# Substitutions in a minibinder against ribosome-binding factor A

The target is ribosome-binding factor A from Alphaproteobacteria.

Target sequence: MPSSAPSQRQLRVGEQARHALSDVLQREDMRDPALEGAVISVSEVRMSPDLKIATVFVSPLSGDKEAIIAALNRHARYIRGRVSPALRQMKYMPEFRFHLDTSYENFEKIDRILRSPEVARDLGDADDEDDNG

Starting binder sequence: HSDEEDDARYERRLRRVRRLVDRERREYLREFRRKEGPLEPEEEQFIVDIFEEIFEVFKARLEEERDRRKRRRRAQ

This is the structural model for those sequences.
């Protein structure tokens, strides 16, 4: 059984929450210096199986990304309240937990490692020297 | 110098990329837990999915390179 696979309800609620969060984060002024001028993309929302926790992955375009995440979590209760009209039909209003989406940074790190002379030698790029010989 | 050699080169590099991606995922998760504490299953799965997508990008690049090497050899 794919216990790691979300149900259709989890997927649907997650997408509804993502849309609502995107609207709230774009329109609301939380009067927090860390969020001043920030442009924040909501990459994905993953719901727990019981729908009580919404894990929100965000991609700030600029600014201090850790400070932005900390500020979002400080304001999670406020954000939850602003999102609740969009999720009114849920039995439970989920708790929001915000995390940084690090997809790009992880890709760049691996790409850099693969291109380094030490790793390129181990990954068979030294075979190019043998092939050229 | 043959298609078989190009395929073998591809397979060696693919295995090495697999090992690197798996290592980086484990290190990232270890560091994440150290800084943020225990992960919820949804958080862990999101990170796993990120690294699998990274692997697929590098796999596609290796496939393209293998195909390009075969084309160049035939053109010579």
């Amino acid at each position: 059984m794919p216990s790691s696979a979300p149900s259709q309800r989890q997927l649907r609620v997650g997408e509804q929450a993502r849309h609502a969060l995107s609207d709230v984060l774009q329109r609301e002024d939380m009067r927090d210096p860390a969020l001043e001028g920030a442009v924040i993309s909501v990459s994905e929302v993953r719901m727990s199986p019981d729908l009580k926790i919404a894990t929100v992955f965000v991609s700030p375009l600029s600014g201090d990304k850790e400070a932005i995440i900390a500020a979002l979590n400080r304001h999670a209760r406020y954000i939850r309240g602003r999102v609740s009209p969009a999720l009114r039909q849920m039995k439970y209003m989920p708790e929001f937990r915000f995390h940084l989406d690090t997809s790009y940074e992880n890709f760049e790190k691996i790409d850099r490692i693969l291109r380094s002379p030490e790793v390129a030698r181990d990954l068979g790029d030294a075979d190019d020297e043998d092939d050229n010989g | 110098h043959s298609d078989e050699e190009d395929d073998a080169r591809y397979e060696r590099r693919l295995r090495r990329v697999r090992r690197l991606v798996d290592r980086e995922r484990r290190e990232y998760l270890r560091e994440f837990r150290r800084k943020e504490g225990p992960l919820e299953p949804e958080e862990e799965q999101f990170i796993v999915d990120i690294f699998e997508e990274i692997f697929e990008v590098f796999k596609a690049r290796l496939e393209e390179e293998r195909d390009r090497r075969k084309r160049r050899r035939r053109a010579q």

All structures and binding effects described here are predicted by computation rather than measured in a laboratory.

## 1. Q45D

Q45, in the binder's second helix, only grazes target R46. Its substitution with aspartate is computed to be favorable relative to the starting design, and the candidate becomes the best design so far. D45 forms a hydrogen bond with target S3. Elsewhere, binder R13 gains contact with target L123, while binder R69 loses its salt bridge to target D131. A negative charge near target R46 may account for the gain, so the new hydrogen bond need not be the cause.

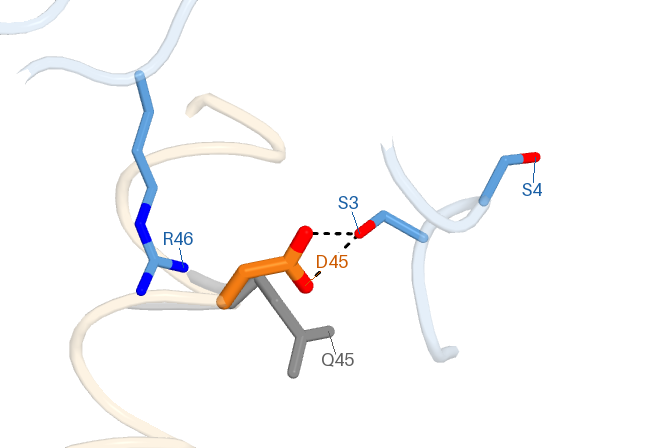
Q45D beside target S3, S4 and R46, with the old side chain in gray, the new one in orange and target residues in blue. These views use one predicted model apiece and draw its polar contacts as dashes; the discussion ignores those that don't recur across predictions.

## 2. I54H

Histidine replaces I54, a second-helix residue that rests against target N106, F107 and I110. The candidate underperforms the best design so far in silico, and isoleucine stays. H54 hydrogen-bonds to the backbone of target S103 and still meets N106 and F107, but no longer I110. A polar ring probably suits this largely hydrophobic surface less well than a branched hydrocarbon does.

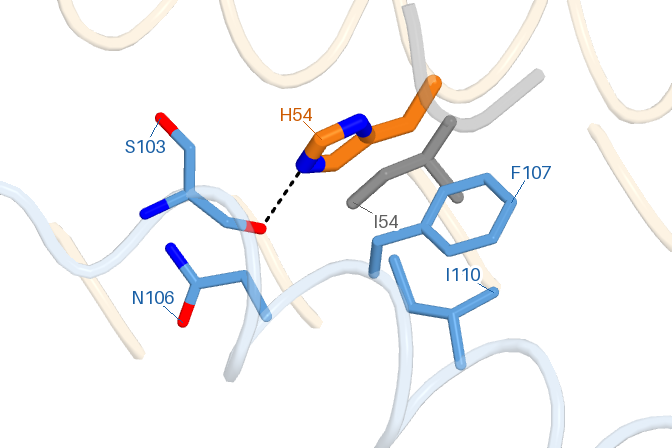
I54H with target S103, N106, F107 and I110.

## 3. F46R

The ring of binder F46, in the second helix, lies against target E44, R46, F57 and D101. With arginine in its place, the candidate is expected to be a weaker binder and is set aside. The arginine forms salt bridges with target E44 and D101, but also brings its positive charge close to the target's own R46. That repulsion and the loss of aromatic packing plausibly outweigh the new ion pairs.

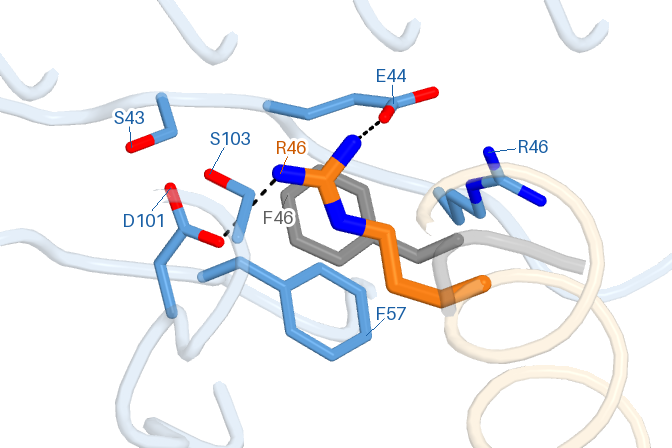
Binder substitution F46R among target E44, R46, F57 and D101.

## 4. E27P

This candidate puts proline in the binder's first helix at E27, which makes only glancing contact with target K109. It is strongly disfavored by the calculation, so E27 is kept. P27 has no persistent partner on the target, binder R13 loses its hydrogen bond to the backbone of target L123, and binder R16 leaves target D122. Proline lacks the amide hydrogen needed for helical hydrogen bonding, so it likely disturbs the helix that presents these residues.

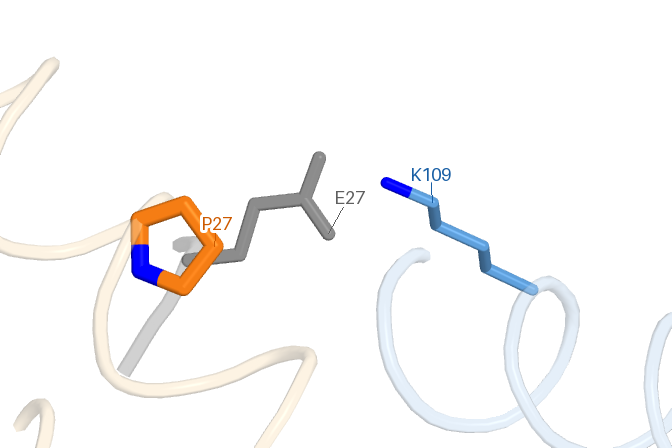
E27P near target K109.

## 5. D45E

Binder D45, hydrogen-bonded to target S3, is lengthened by a methylene group to glutamate. The two designs are about level by the score, and aspartate remains. E45 gives up the hydrogen bond and only brushes target R46, while binder R69 regains its salt bridge to target D131. Since both acids serve, their charge seems a better explanation of the advantage over glutamine than the bond to S3.

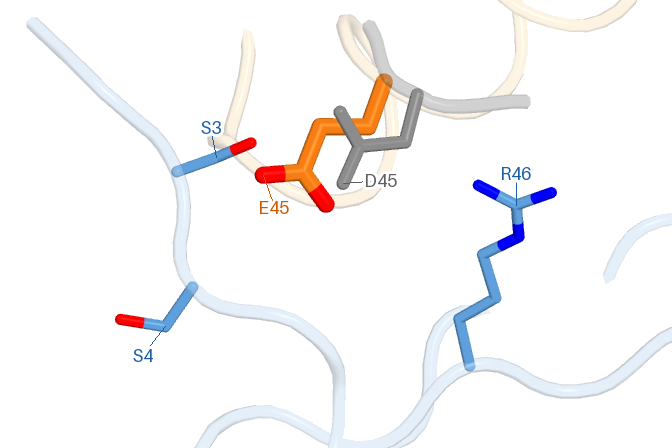
D45E beside target S3, S4 and R46.

## 6. I54L

Binder I54, in contact with target N106, F107 and I110, is exchanged for its isomer leucine. The result is inferior by the score and is not carried forward. L54 touches the same target residues, but other contacts change: binder Y28 parts from target N106, and binder R13 trades its hydrogen bond to target L123 for a salt bridge with D128. The local contacts do not explain the decline, though the different branching may alter how the helices settle.

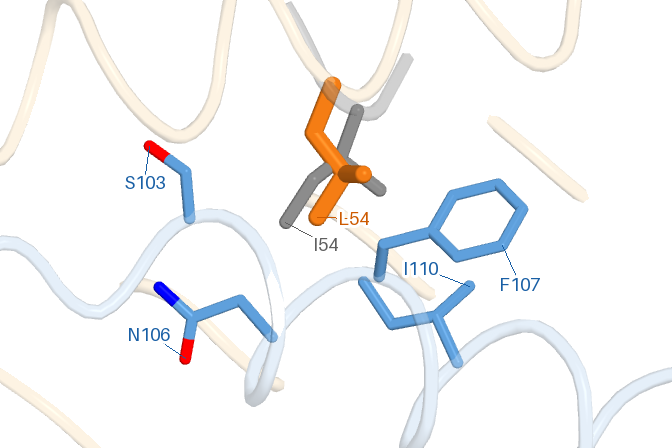
I54L with target S103, N106, F107 and I110.

## 7. R13M

In the first helix, binder R13 leans on target L123 and hydrogen-bonds to its backbone. Substituting methionine is computed to be roughly neutral, and the best design so far keeps arginine. M13 makes no lasting contact with the target. The interaction with L123 therefore appears to contribute little, perhaps because it involves a loop near the end of the target chain.

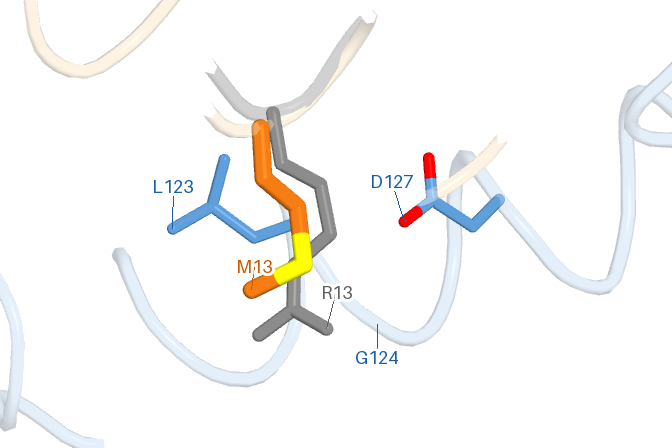
R13M near target L123, G124 and D127.

## 8. F51Q

Glutamine takes the place of F51, which extends from the binder's second helix to target N106 and I110. The calculation disfavors this candidate, and phenylalanine is retained. Q51 scarcely reaches either residue, the binder shifts on the target, and its R13 and R16 lose contacts with target L123 and D122, respectively. The large nonpolar ring probably helps seat the binder in a way that a flexible amide cannot.

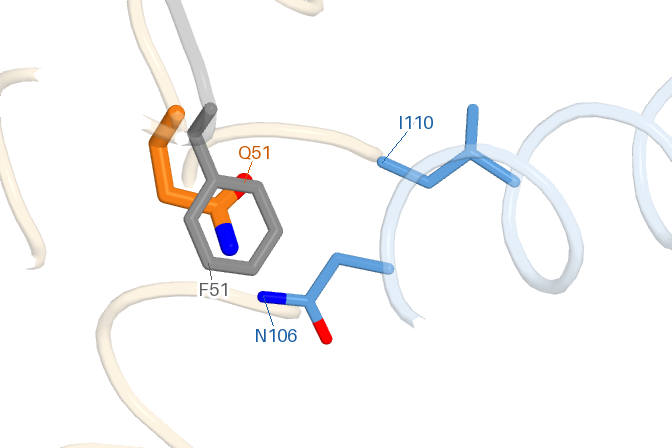
F51Q facing target N106 and I110.

## 9. P41S

P41, at the start of the binder's second helix and in faint contact with target S3, becomes serine. The candidate performs about as well in silico as the best design so far, which stays unchanged. S41 has no regular target partner, and binder R13 and E42 lose contact with target L123 and M47 at no evident cost. Both proline and serine are common where helices begin, which may explain the tolerance.

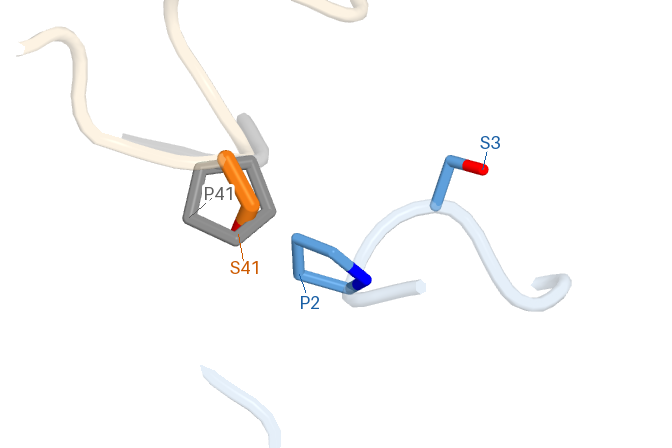
P41S near target P2 and S3.

## 10. D49Q

Binder D49, in the second helix, forms a salt bridge with target R46. Changing it to glutamine is computed to be unfavorable, so aspartate stays. Q49 still reaches the arginine, now through a hydrogen bond. The likely cost is the missing charge, since a neutral amide attracts a guanidinium group less strongly than a carboxylate does.

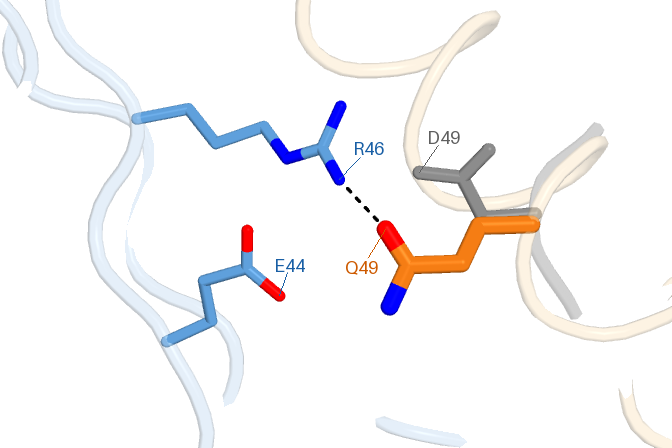
D49Q beside target E44 and R46.

## 11. I50K

Lysine replaces I50, a second-helix residue that sits against target S103. This candidate outperforms the best design so far in silico and takes its place. K50 preserves the contact with S103 and adds a salt bridge to target E44. The surroundings are polar and acidic, so lysine probably suits them better: its methylene groups can still pack, while its terminal amine supplies a complementary charge.

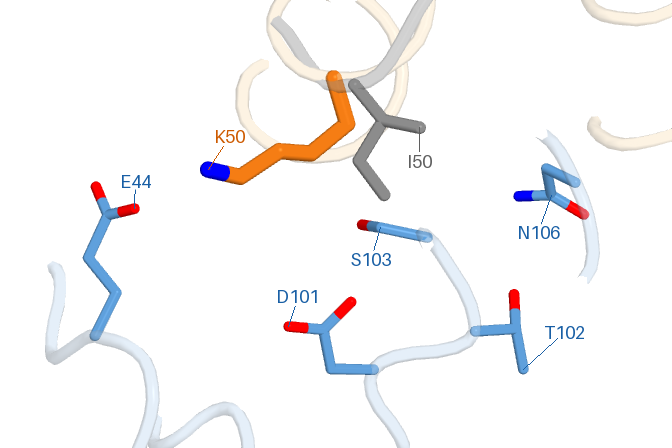
I50K among target E44, D101, S103 and N106.

## 12. E43V

Early in the second helix, binder E43 lies against target H99 and hydrogen-bonds to it. The valine candidate is superior by the score, and E43V is carried forward with Q45D and I50K. V43 loses the hydrogen bond but packs against both H99 and F57 of the target. Some other packing lapses, including that of binder I54 with target I110. A compact nonpolar side chain may cover these rings on the target's strands without the cost of partly burying a charge.

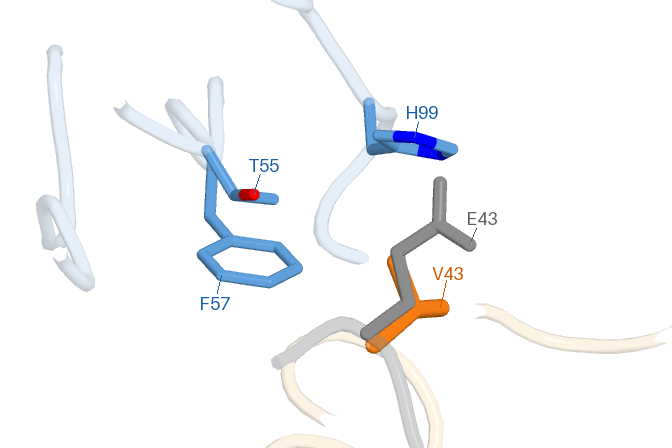
E43V with target T55, F57 and H99.

## 13. R16V

Binder R16, in the first helix, now rests on target L123, and this candidate shortens it to valine. Binding is expected to be about as strong as before, and the substitution is not adopted. V16 also contacts L123. This suggests that the interaction relies on the hydrocarbon portion of arginine, with little need for its charge.

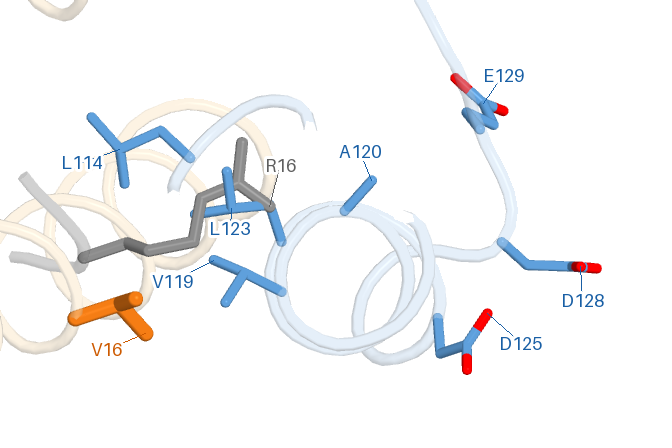
R16V near target L114, V119, L123 and D128.

## 14. L20V

L20 reaches from the binder's first helix to target I110, I113 and L114. Trimming it to valine is neither favored nor disfavored by the calculation, and leucine remains. V20 keeps I113 and L114 but loses I110, while binder E24 picks up target I113 and binder I54 returns to target I110. These neighbors may compensate for the smaller side chain.

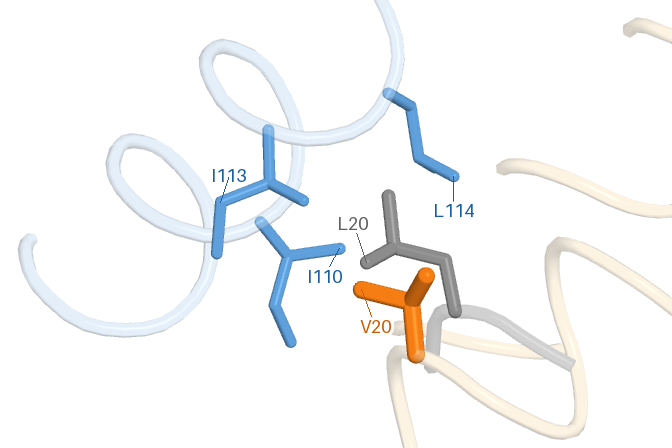
L20V facing target I110, I113 and L114.

## 15. V57A

Alanine replaces V57, which touches target F107 from the binder's second helix. The computed effect is negligible, leaving the best design so far as it is. A57 makes only marginal contact with the ring. Because binder I54 and F58 also cover target F107, the valine's contribution may be largely redundant.

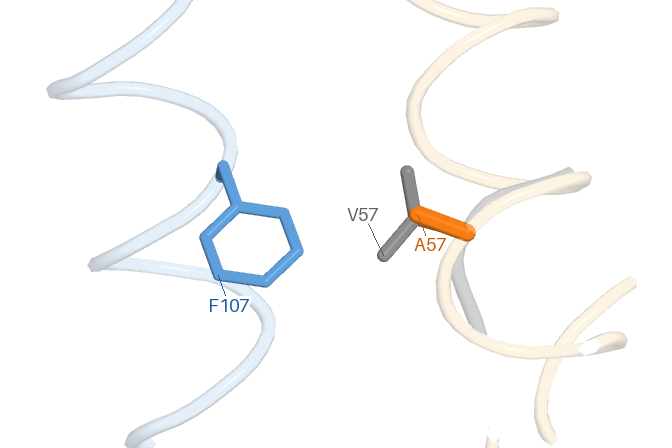
V57A beside target F107.

## 16. D49L

Binder D49, the salt-bridge partner of target R46, is changed to leucine. The candidate is expected to be a weaker binder than the best design so far, and aspartate is again retained. L49 hardly meets the arginine, and a new salt bridge between binder K35 and target E66 does not make up the difference. Together with the glutamine result, this points to a need for negative charge at position 49.

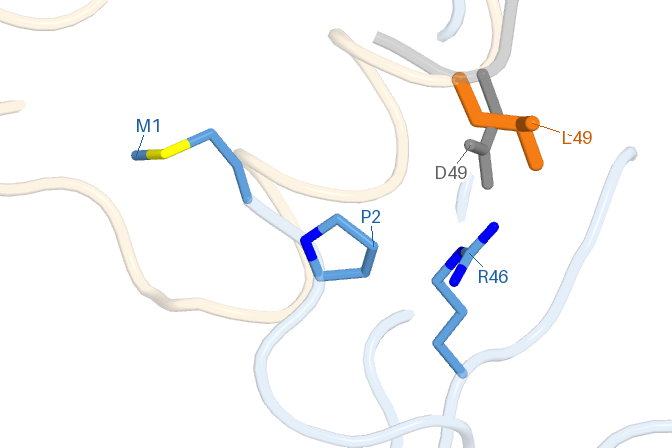
D49L near target M1, P2 and R46.

## 17. R16L

Leucine is substituted for binder R16, the first-helix residue lying against target L123. By the score, the candidate is comparable to the best design so far, which keeps its arginine. L16 contacts target L114 as well as L123, without apparent benefit. Arginine, valine and leucine all serve here, so modest packing against L123 may be all this position has to provide.

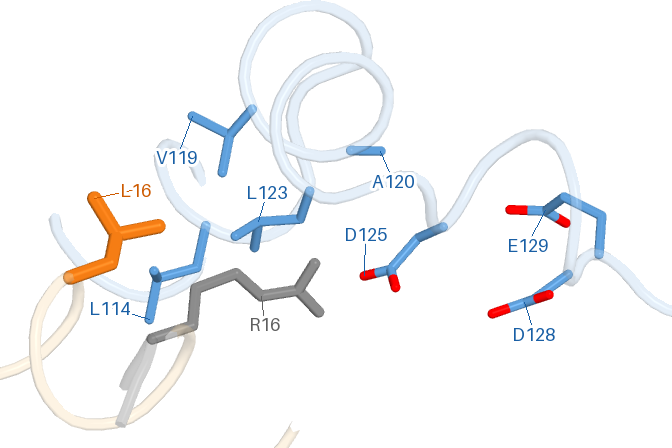
R16L near target L114, V119, A120 and L123.

## 18. F46D

Aspartate replaces binder F46, whose ring spans target E44, R46, F57 and D101. The substitution is computed to be highly unfavorable and is dropped. D46 hydrogen-bonds to target T55 and still touches target R46 and F57, but the binder changes position, with its V43 leaving target F57 and its Y28 leaving target N106. A short carboxylate probably cannot fill the ring's space, and the target's acidic E44 and D101 may repel it.

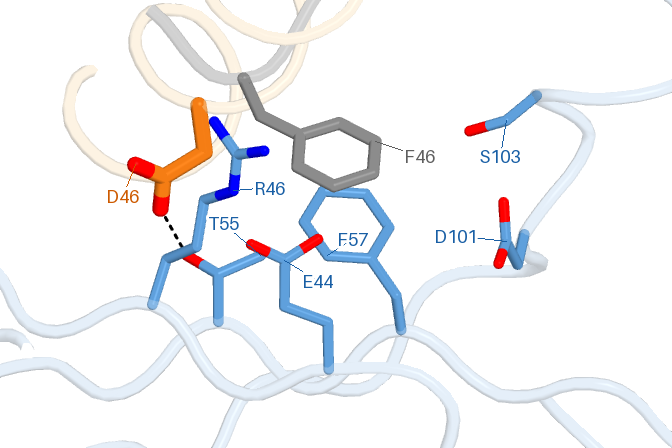
Binder substitution F46D among target E44, R46, T55, F57 and D101.

## 19. F46N

Binder F46, packed against the same target E44, R46, F57 and D101, is now changed to asparagine. This candidate underperforms in silico by a wide margin, and phenylalanine stays. N46 hydrogen-bonds to target E44 and contacts target R46 and F57, while binder K50 loses its packing with target S103. Asparagine is neutral, so repulsion alone cannot explain the losses at this position. The missing ring is the likelier common cause, and arginine's greater bulk may be why it costs less than either short residue.

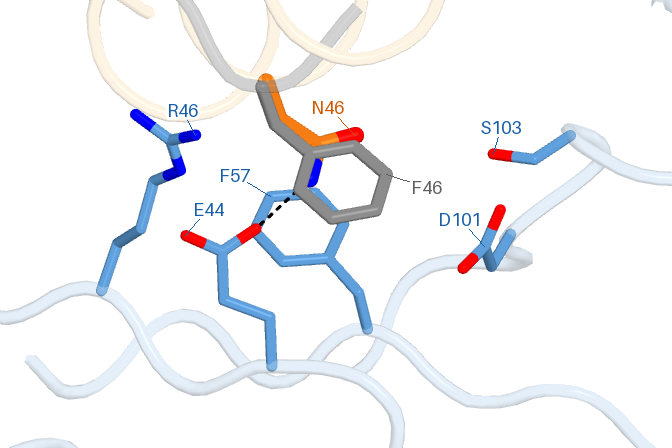
Binder substitution F46N among target E44, R46, F57 and S103.

## The final design and what the target wants

The best design overall is candidate 12, which carries E43V, Q45D and I50K and is far superior to the starting design by the score. Its interface is predicted with confidence.

Final binder sequence: HSDEEDDARYERRLRRVRRLVDRERREYLREFRRKEGPLEPEVEDFIVDKFEEIFEVFKARLEEERDRRKRRRRAQ

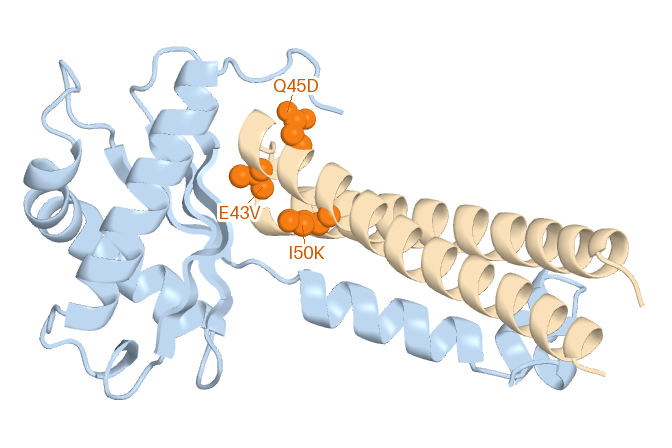
The whole final complex, with the target in pale blue, the binder in pale orange and side chains that differ from the start as orange spheres.

Against the target's strands, the predictions favor nonpolar packing bordered by complementary charges. On the binder, this means phenylalanine at 46 and a compact hydrophobic residue at 43, both meeting target F57. Around them, the preferred residues are aspartate at 49 for target R46, lysine at 50 for target E44, and either acid at 45.

Against the target helix bearing N106, F107 and I110, the predictions favor binder F51 and I54, with even leucine an inferior replacement for the latter. Binder V17, V21 and F58 extend this modelled hydrophobic surface, and binder E24, E40 and R61 pair with target K109, R97 and D111, although no candidate tests those positions. Binder positions 13, 16, 20, 41 and 57 tolerate the substitutions tried.

The calculations argue against proline within the first helix at 27, against neutralizing position 49, and against polar replacements at 46, 51 or 54. At 46 and 54 in particular, a new hydrogen bond or salt bridge is not predicted to repay the loss of a well-fitting nonpolar side chain.